The target is general stress protein 13 from Bacillales, and the binder is a nanobody. The site on the target combines a short helix, neighboring strands and loops that carry aromatic side chains.

Target sequence: MSEYKVGDVVTGKVTGIQAYGAFVALDEHTQGLVHISEITHGFVKDIHDFLELEQEVKVRILDIDSEANKISLSIRATEENNHTTSKRNQHAMMEKKIMVSIH

Starting nanobody: QVQLQESGGGLVQAGGSLRLSCVASGRSISDDHNVWFRQAPGKERKFVAAIEGGSTDYAESVKGRFTISRDNAKNTVHLQMNSLKPEDTAVYYCHSYDSKYRDQYWGKGTQVTVSS

Modelled complex:
């Protein structure tokens, strides 16, 4: 089925957007889902503030359920790259910077 | 078998209040990312409110009027809806995301109708 393993970081393309998450193609035959809780640290109220169709994103594979043919993905688990590339990521980066400063 | 069961919907006049409940069975949802979504006729499903741990967040359209809470002892998530408006009319869905096993669960929804 897939050569992917839990923990792998790969670049995929957003192929579908729903209020609860984004579908991300890892290759021509393999797709996973990034749940809204896996997009950024904190809450996602409107997924369109973070993602759009055809966007390339780095994702970490969190879980592979071969029986259900489901792959669970996370953008936030690759946070260094995603937080430096957009206006929304700049806002999230500033929030994290503030939290780190108060340690 | 995991099930989420919503209740508390109904018909209410504008300015009124309703309290929705979502009772989970088959597993504990205390560590989940719990979300209420709603879907108005002919529209896509929209985020309403979320709770995870001790933190909450709300769609701007409901902030200050709706309150999400969780009763872990009863394995239940609540949505207190005050100052209801006709634009709040929708089917409200309970959603739970299992952060340990990465599974998603959905209730069947409960209808809320706010008359002008």
């Amino acid at each position: 089925m897939s050569e992917y393993k839990v923990g792998d970081v790969v670049t995929g393309k957003v192929t579908g957007i729903q209020a609860y998450g984004a579908f991300v193609a890892l290759d021509e035959h393999t797709q996973g889902l990034v749940h809204i809780s896996e997009i950024t640290h904190g809450f996602v109220k409107d997924i369109h503030d973070f993602l759009e169709l055809e966007q390339e994103v780095k994702v970490r594979i969190l879980d592979i359920d071969s029986e259900a043919n489901k792959i669970s993905l996370s953008i936030r688990a690759t946070e260094e790259n995603n937080h430096t590339t957009s206006k929304r990521n700049q806002h999230a980066m500033m929030e994290k910077k503030i939290m780190v400063s108060i340690h | 078998q995991v099930q989420l069961q919503e209740s508390g919907g109904g018909l209410v006049q504008a300015g009124g209040s309703l309290r929705l409940s979502c009772v989970a069975s088959g597993r504990s949802i205390s560590d989940d990312h719990n979300v209420w979504f709603r879907q108005a006729p002919g529209k896509e499903r929209k985020f309403v409110a979320a709770i995870e741990g001790g933190s909450t967040d709300y769609a701007e359209s409901v902030k200050g009027r709706f309150t999400i809470s969780r009763d872990n002892a009863k394995n239940t998530v609540h949505l207190q809806m005050n100052s209801l408006k006709p634009e709040d009319t929708a089917v409200y869905y309970c959603h739970s995301y299992d952060s340990k096993y990465r599974d998603q669960y959905w209730g069947k929804g409960t209808q809320v109708t706010v008359s002008s």

All structures and binding outcomes here come from computation, and none has been measured. Residues are numbered sequentially along each chain, not by an antibody scheme. Each trial mutates the nanobody and is compared with the parent sequence, the best design so far. Mutations are dropped unless they are said to carry forward.

Problem: The first trial changes E to D at position 52, D to F at position 57 and R to I at position 102. In CDR2, E52 and D57 touch target F43, and D57 also meets target K45. In CDR3, R102 forms a salt bridge with target E38 and lies against target L62, D63 and S72. What happens?

Solution: The variant is strongly disfavored by the calculation, which finds no reliable pose. Losing the acid beside target K45 may contribute, but the three effects cannot be separated.

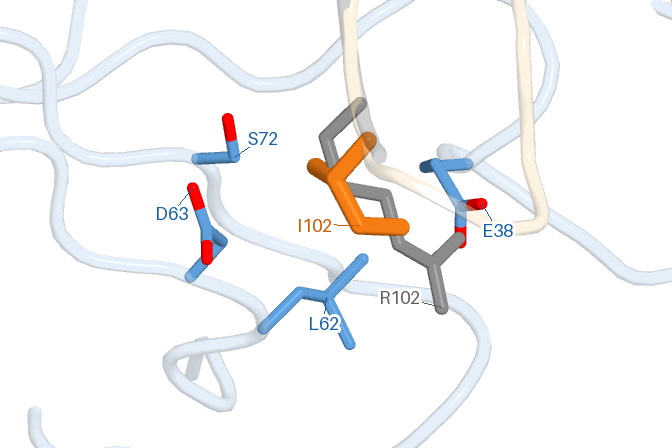
R to I at position 102 is shown with target E38, L62, D63 and S72, with the old side chain gray, the new one orange and target residues blue. Throughout, dashed lines are the polar contacts of just the one model drawn; the text counts only contacts that most of the models share.

Problem: Binder S55 and D57 both rest on target F43, with D57 also against target K45. What follows from S to R at position 55 and D to N at position 57?

Solution: Predicted affinity decreases sharply, and the nanobody's placement becomes uncertain. Asparagine keeps aspartate's shape without its charge, so a lost attraction to target K45 is a plausible cause.

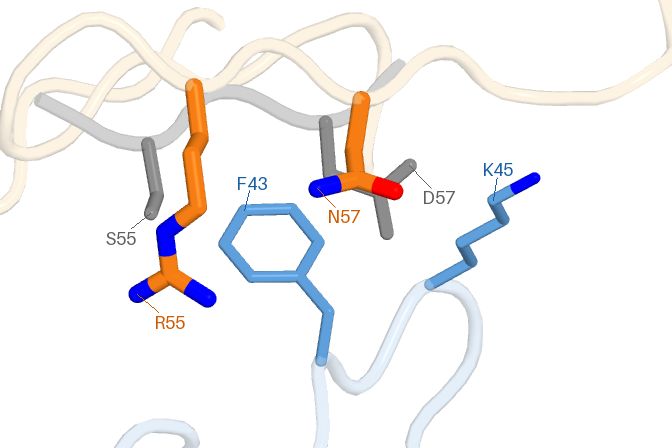
D to N at position 57 and S to R at position 55 appear with target F43 and K45.

Problem: What about I to L at position 51, S to D at position 55 and Y to F at position 58? S55 contacts target F43, while I51 and Y58 only graze target F43 and K45, respectively.

Solution: This design scores far below the parent sequence and has no dependable pose. Another acid near binder E52 and D57 may crowd CDR2 with negative charge.

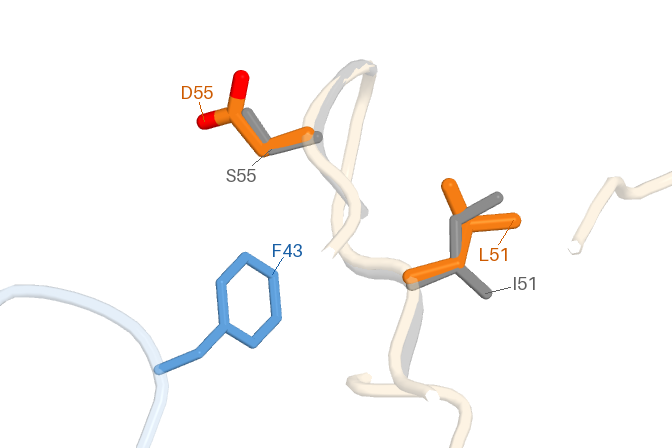
S to D at position 55 and I to L at position 51 appear with target F43.

Problem: Binder S55 lies on target F43, and binder Y101 brushes target D63. How do S to P at position 55 and Y to F at position 101 fare?

Solution: They underperform badly in silico. Both new residues keep the old contacts, which leaves the result unexplained, although proline may restrict the CDR2 backbone unfavorably.

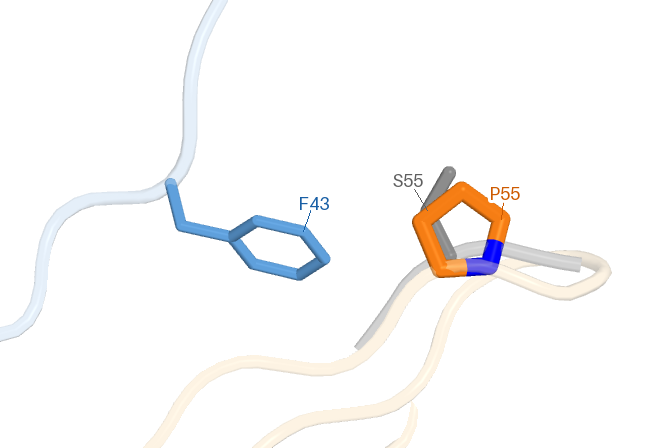
S to P at position 55 is shown beside target F43.

Problem: In CDR1, H33 touches target H35, S37 and F43, and binder S55 shares that last contact. What comes of H to Y at position 33 with S to R at position 55?

Solution: The pair is predicted to improve binding, and both mutations carry forward. Y33 keeps the histidine's contacts and adds target I36, while R55 stays on target F43. The longer aromatic side chain probably fills the space between helix and loop better, though its effect is not isolated.

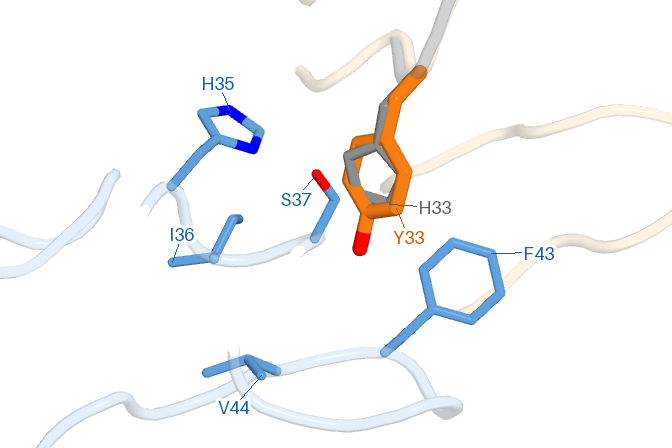
H to Y at position 33 is shown with target H35, I36, S37, F43 and V44.

Problem: Binder Y33 now spans target H35, I36, S37 and F43, while binder D103 sits near the like charge of target D65. What do Y to T at position 33 and D to Y at position 103 do?

Solution: Predicted affinity decreases greatly, with no convincing complex. Threonine is probably too short to replace the ring, outweighing any relief of charge repulsion.

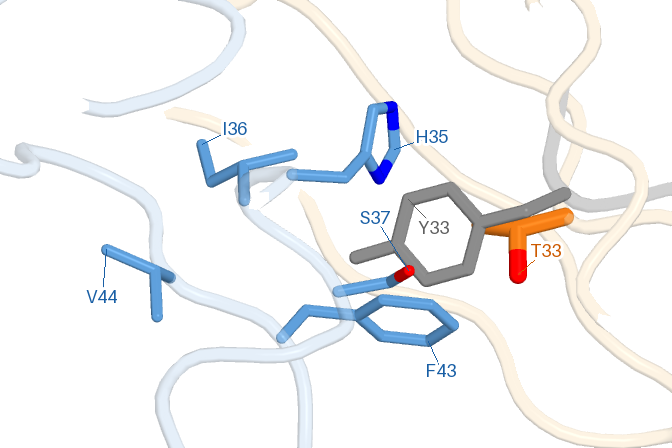
Y to T at position 33 is shown with target H35, I36, S37, F43 and V44.

Problem: Binder Y97 lies against target H35, S37 and E38 and hydrogen bonds to the last, while binder Y33 reaches from the same helix to target F43. How does Y to F at position 33 with Y to H at position 97 compare?

Solution: It scores far below the parent sequence and cannot be placed reliably. Both hydroxyl groups disappear, and the shorter histidine may fail to reach target E38.

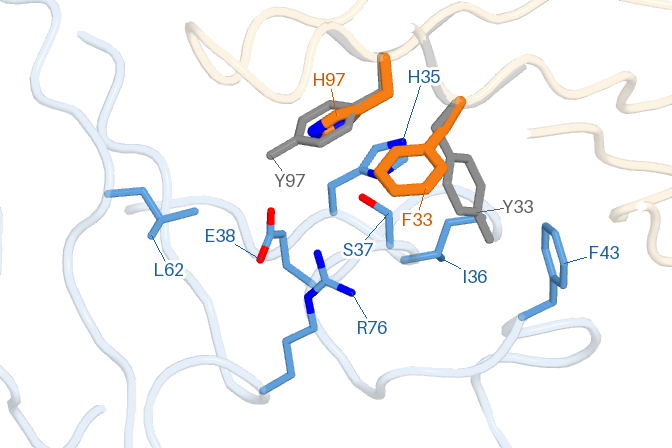
Y to F at position 33 and Y to H at position 97 are laid onto the earlier pose, with target H35, I36, S37, E38, F43, L62 and R76.

Problem: The next trial makes Y to K at position 33 and T to I at position 56. Y33 contacts target H35, I36, S37 and F43, whereas T56 only skims target F43. What is the result?

Solution: The calculation strongly disfavors it and settles on no clear pose. A flexible, charged lysine is likely a poor substitute for a flat ring here.

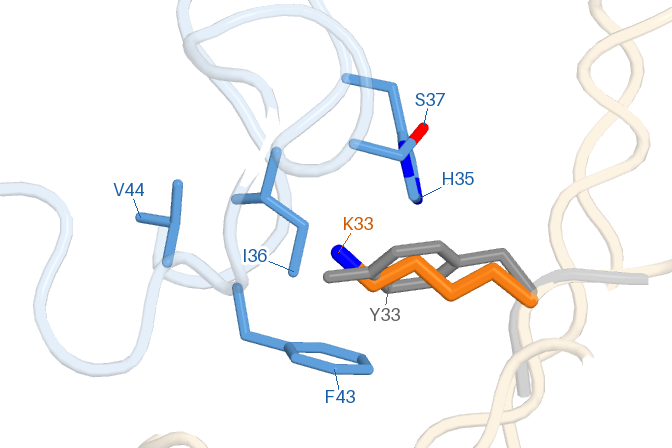
Y to K at position 33 is laid onto the earlier pose, with target H35, I36, S37, F43 and V44.

Problem: Binder E52 touches target F43, and binder Q104 touches target H35. What happens with E to D at position 52 and Q to M at position 104?

Solution: The variant outperforms the parent sequence in silico, and both mutations carry forward. D52 stays on target F43, while M104 reaches target Y20 and L33 as well as H35. Binder R55 gains a hydrogen bond to the backbone of target H41, and binder Y97 loses its bond to target E38. Flexible, nonpolar methionine plausibly suits this largely hydrophobic patch better than an amide, though D52 may also help.

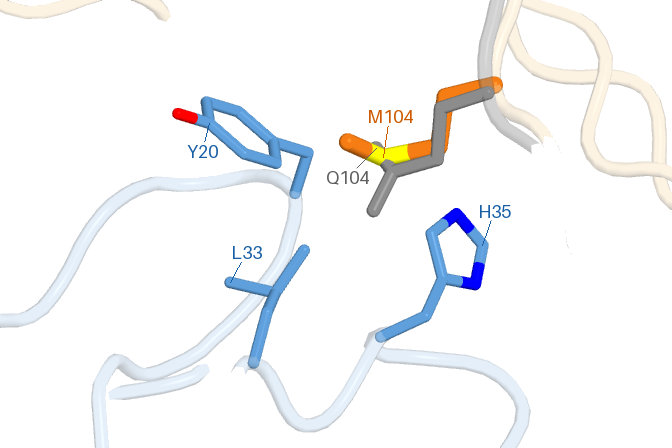
Q to M at position 104 is shown with target Y20, L33 and H35.

Problem: Binder H95 touches and hydrogen bonds to target H35. Binder R102 pairs with target E38 and contacts target L62, D63 and S72. What follows from H to T at position 95 and R to H at position 102?

Solution: They are predicted to impair binding. T95 makes no lasting contact, while H102 touches target L62 and forms a backbone hydrogen bond with target S72. Binder Y97 regains its bond to target E38, but binder R55 and M104 lose target H41 and L33, respectively. Giving up the hydrogen bond to target H35 is a likely cost.

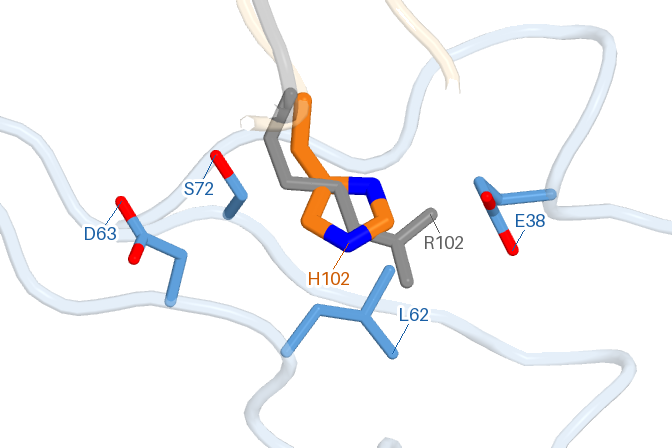
R to H at position 102 is shown with target E38, L62, D63 and S72.

Problem: Binder D52 rests on target F43, and binder S99 has no stable partner on the target. What about D to E at position 52 with S to D at position 99?

Solution: Predicted affinity decreases, and the pose shifts. E52 leaves target F43, and D99 only grazes target Y20. Binder R55, Y97 and R102 lose contacts with target H41, E38 and D63, respectively. The shorter acid may fit position 52 better, or the new charge at 99 may drive the shift.

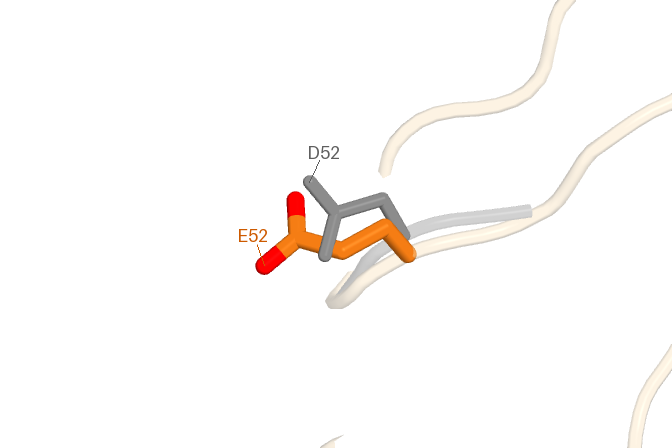
D to E at position 52 is shown with the old binder laid onto the new pose and no target residue close enough to draw.

Problem: This trial combines Y to R at position 58, Y to T at position 101 and R to H at position 102. Y58 and Y101 brush target K45 and D63, respectively, while R102 has its salt bridge to target E38 and contacts with target L62, D63 and S72. How does it fare?

Solution: It is favored by the calculation, and all three mutations carry forward. R58 and T101 remain peripheral, and H102 keeps target L62 and S72 without the salt bridge. Binder F47 gains target I36 and binder Y97 again hydrogen bonds to target E38, while binder R55 loses its bond to target H41. The compact histidine may leave target E38 free for Y97, a bond also seen with the earlier H102 variant, but the credit cannot be divided.

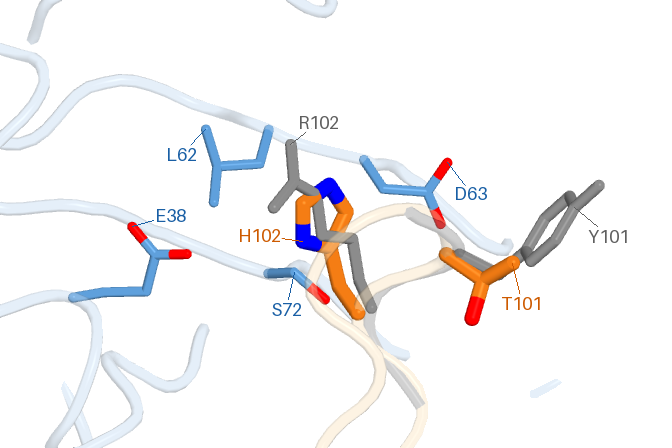
R to H at position 102 and Y to T at position 101 appear with target E38, L62, D63 and S72.

Problem: Binder H95 and Y97 hydrogen bond to target H35 and E38, respectively. What do H to M at position 95 and Y to F at position 97 do?

Solution: They are predicted to impair binding severely, and no trustworthy pose emerges. Neither replacement offers the same polar group, suggesting that nonpolar bulk is not enough here.

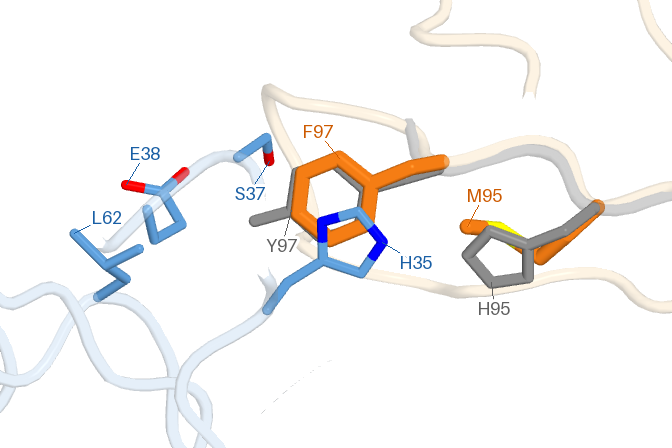
Y to F at position 97 and H to M at position 95 are laid onto the earlier pose, with target H35, S37, E38 and L62.

Problem: Binder R55 lies on target F43, and binder D103 now forms a salt bridge with target K70. What comes of R to S at position 55 and D to H at position 103?

Solution: Predicted affinity is about unchanged, so the parent sequence stays. S55 still touches target F43, H103 has no steady partner, and binder D57 loses a salt bridge to target K45. Neither salt bridge appears essential, unless opposing effects cancel.

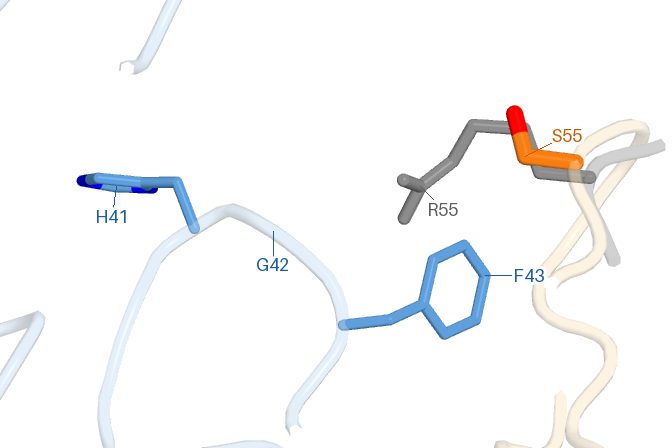
R to S at position 55 is shown with target H41, G42 and F43.

Problem: Binder Y33 and D52 share target F43, and Y33 also contacts target H35, I36 and S37. What about Y to W at position 33 with D to N at position 52?

Solution: The design underperforms by a wide margin in silico and takes a different pose. W33 lies on target A19 and Y20, and N52 loses steady contact. Tryptophan may be too bulky for the space tyrosine fills.

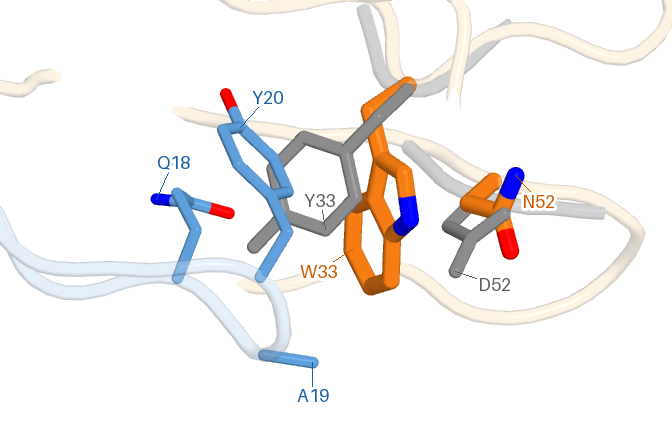
Y to W at position 33 and D to N at position 52 appear with target Q18, A19 and Y20, the old binder laid onto the new pose.

Problem: What follows from R to L at position 58, Y to T at position 97 and H to R at position 102? R58 skims target K45, Y97 engages target H35, S37 and E38, and H102 touches target L62 and S72.

Solution: The variant scores far below the parent sequence and docks differently. L58 has no steady contact, T97 hydrogen bonds to target Y20, and R102 moves to target T15, F23 and Q31. Since arginine at 102 fits the original pose in earlier designs, losing the Y97 ring is the likelier cause.

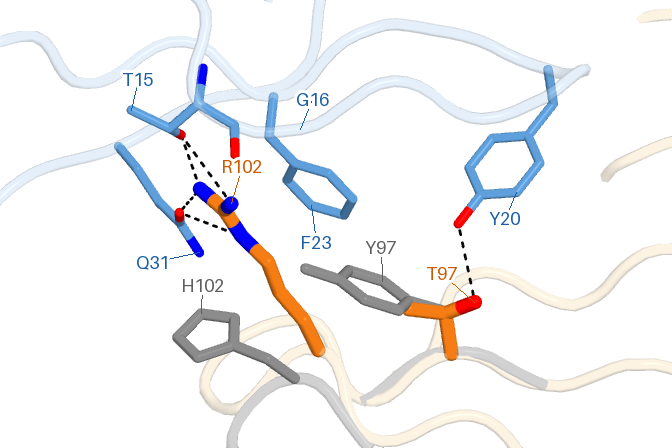
H to R at position 102 and Y to T at position 97 appear with target T15, G16, Y20, F23 and Q31, the old binder laid onto the new pose.

Problem: Binder A50 sits against target F43, and binder D103 pairs with target K70. How do A to D at position 50 and D to E at position 103 fare?

Solution: They are heavily disfavored by the calculation, leaving the pose unresolved. Position 103 appears tolerant in an earlier trial, so pressing a charge against target F43 is the more probable problem.

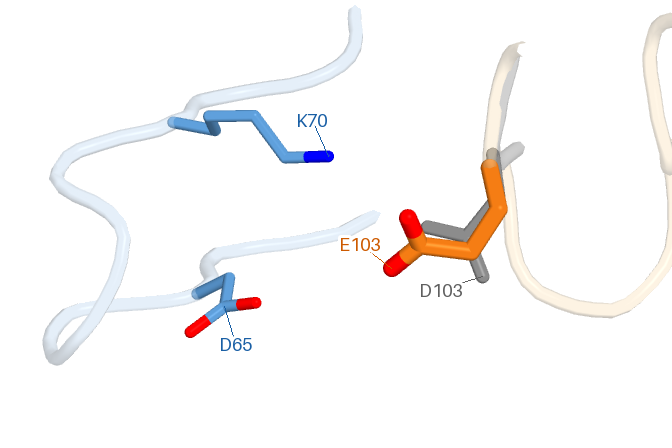
D to E at position 103 is laid onto the earlier pose, with target D65 and K70.

Problem: Binder T56 grazes target F43, binder D57 touches it and pairs with target K45, and binder M104 covers target Y20, L33 and H35. What happens with T to F at position 56, D to Q at position 57 and M to Y at position 104?

Solution: Predicted affinity decreases steeply, and the pose changes. F56 has no stable contact, Q57 brushes target I17 and Q18, and Y104 lies on target L33 and K70. Either the lost acid or the added rings could be responsible.

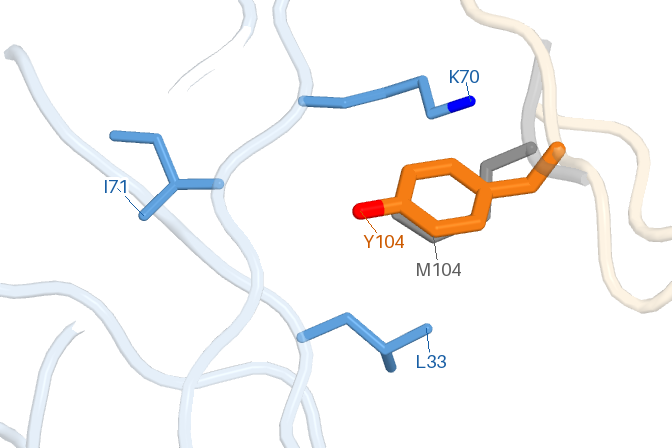
M to Y at position 104 appears with target L33, K70 and I71, the old binder laid onto the new pose.

Problem: Binder R55 touches target F43, and binder Y97 lies along target H35, S37 and E38. What do R to F at position 55 and Y to R at position 97 bring?

Solution: The pair underperforms greatly in silico, with no credible pose. Arginine could in principle pair with target E38, but it probably cannot reproduce the tyrosine's fit.

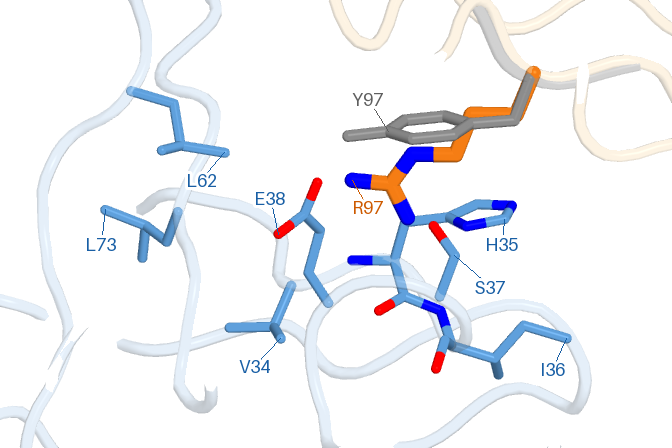
Y to R at position 97 is laid onto the earlier pose, with target V34, H35, I36, S37, E38, L62 and L73.

The best design comes from the twelfth trial and scores far above the starting nanobody, with a confidently predicted interface. Its new residues are Y33, D52, R55, R58, T101, H102 and M104.

Final nanobody: QVQLQESGGGLVQAGGSLRLSCVASGRSISDDYNVWFRQAPGKERKFVAAIDGGRTDRAESVKGRFTISRDNAKNTVHLQMNSLKPEDTAVYYCHSYDSKTHDMYWGKGTQVTVSS

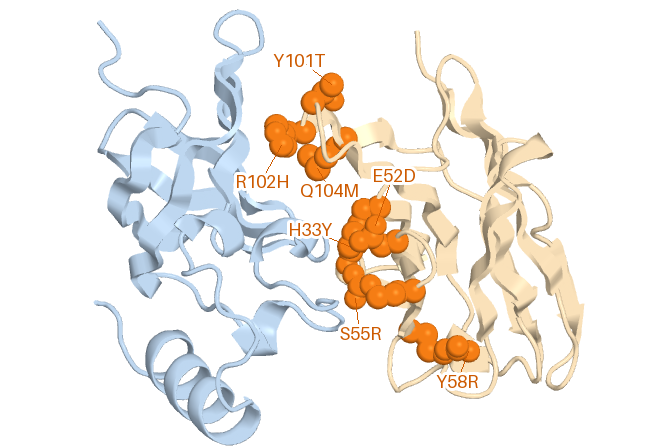
The final complex shows the target in pale blue and the binder in pale orange, with side chains that differ from the start as orange spheres.

The predictions favor a binder built around target H35 and F43. Tyrosine at binder position 33 spans both, while binder H95 and Y97 combine ring contacts with hydrogen bonds to target H35 and E38. Methionine at 104 suits target Y20 and L33, and a compact histidine at 102 suffices against target L62 and S72. In CDR2, the favored arrangement is a small A50, a short D52 and an acidic D57 near target K45. Framework F37, F47 and W106 add aromatic contacts but are untested, and binder positions 55 and 103 allow some variation.

Because every mutation comes with others, these preferences are inferences. The predictions argue against replacing binder Y33, H95, Y97 or D57, even with similar residues, and against an acid at position 50 or an acid or proline at position 55.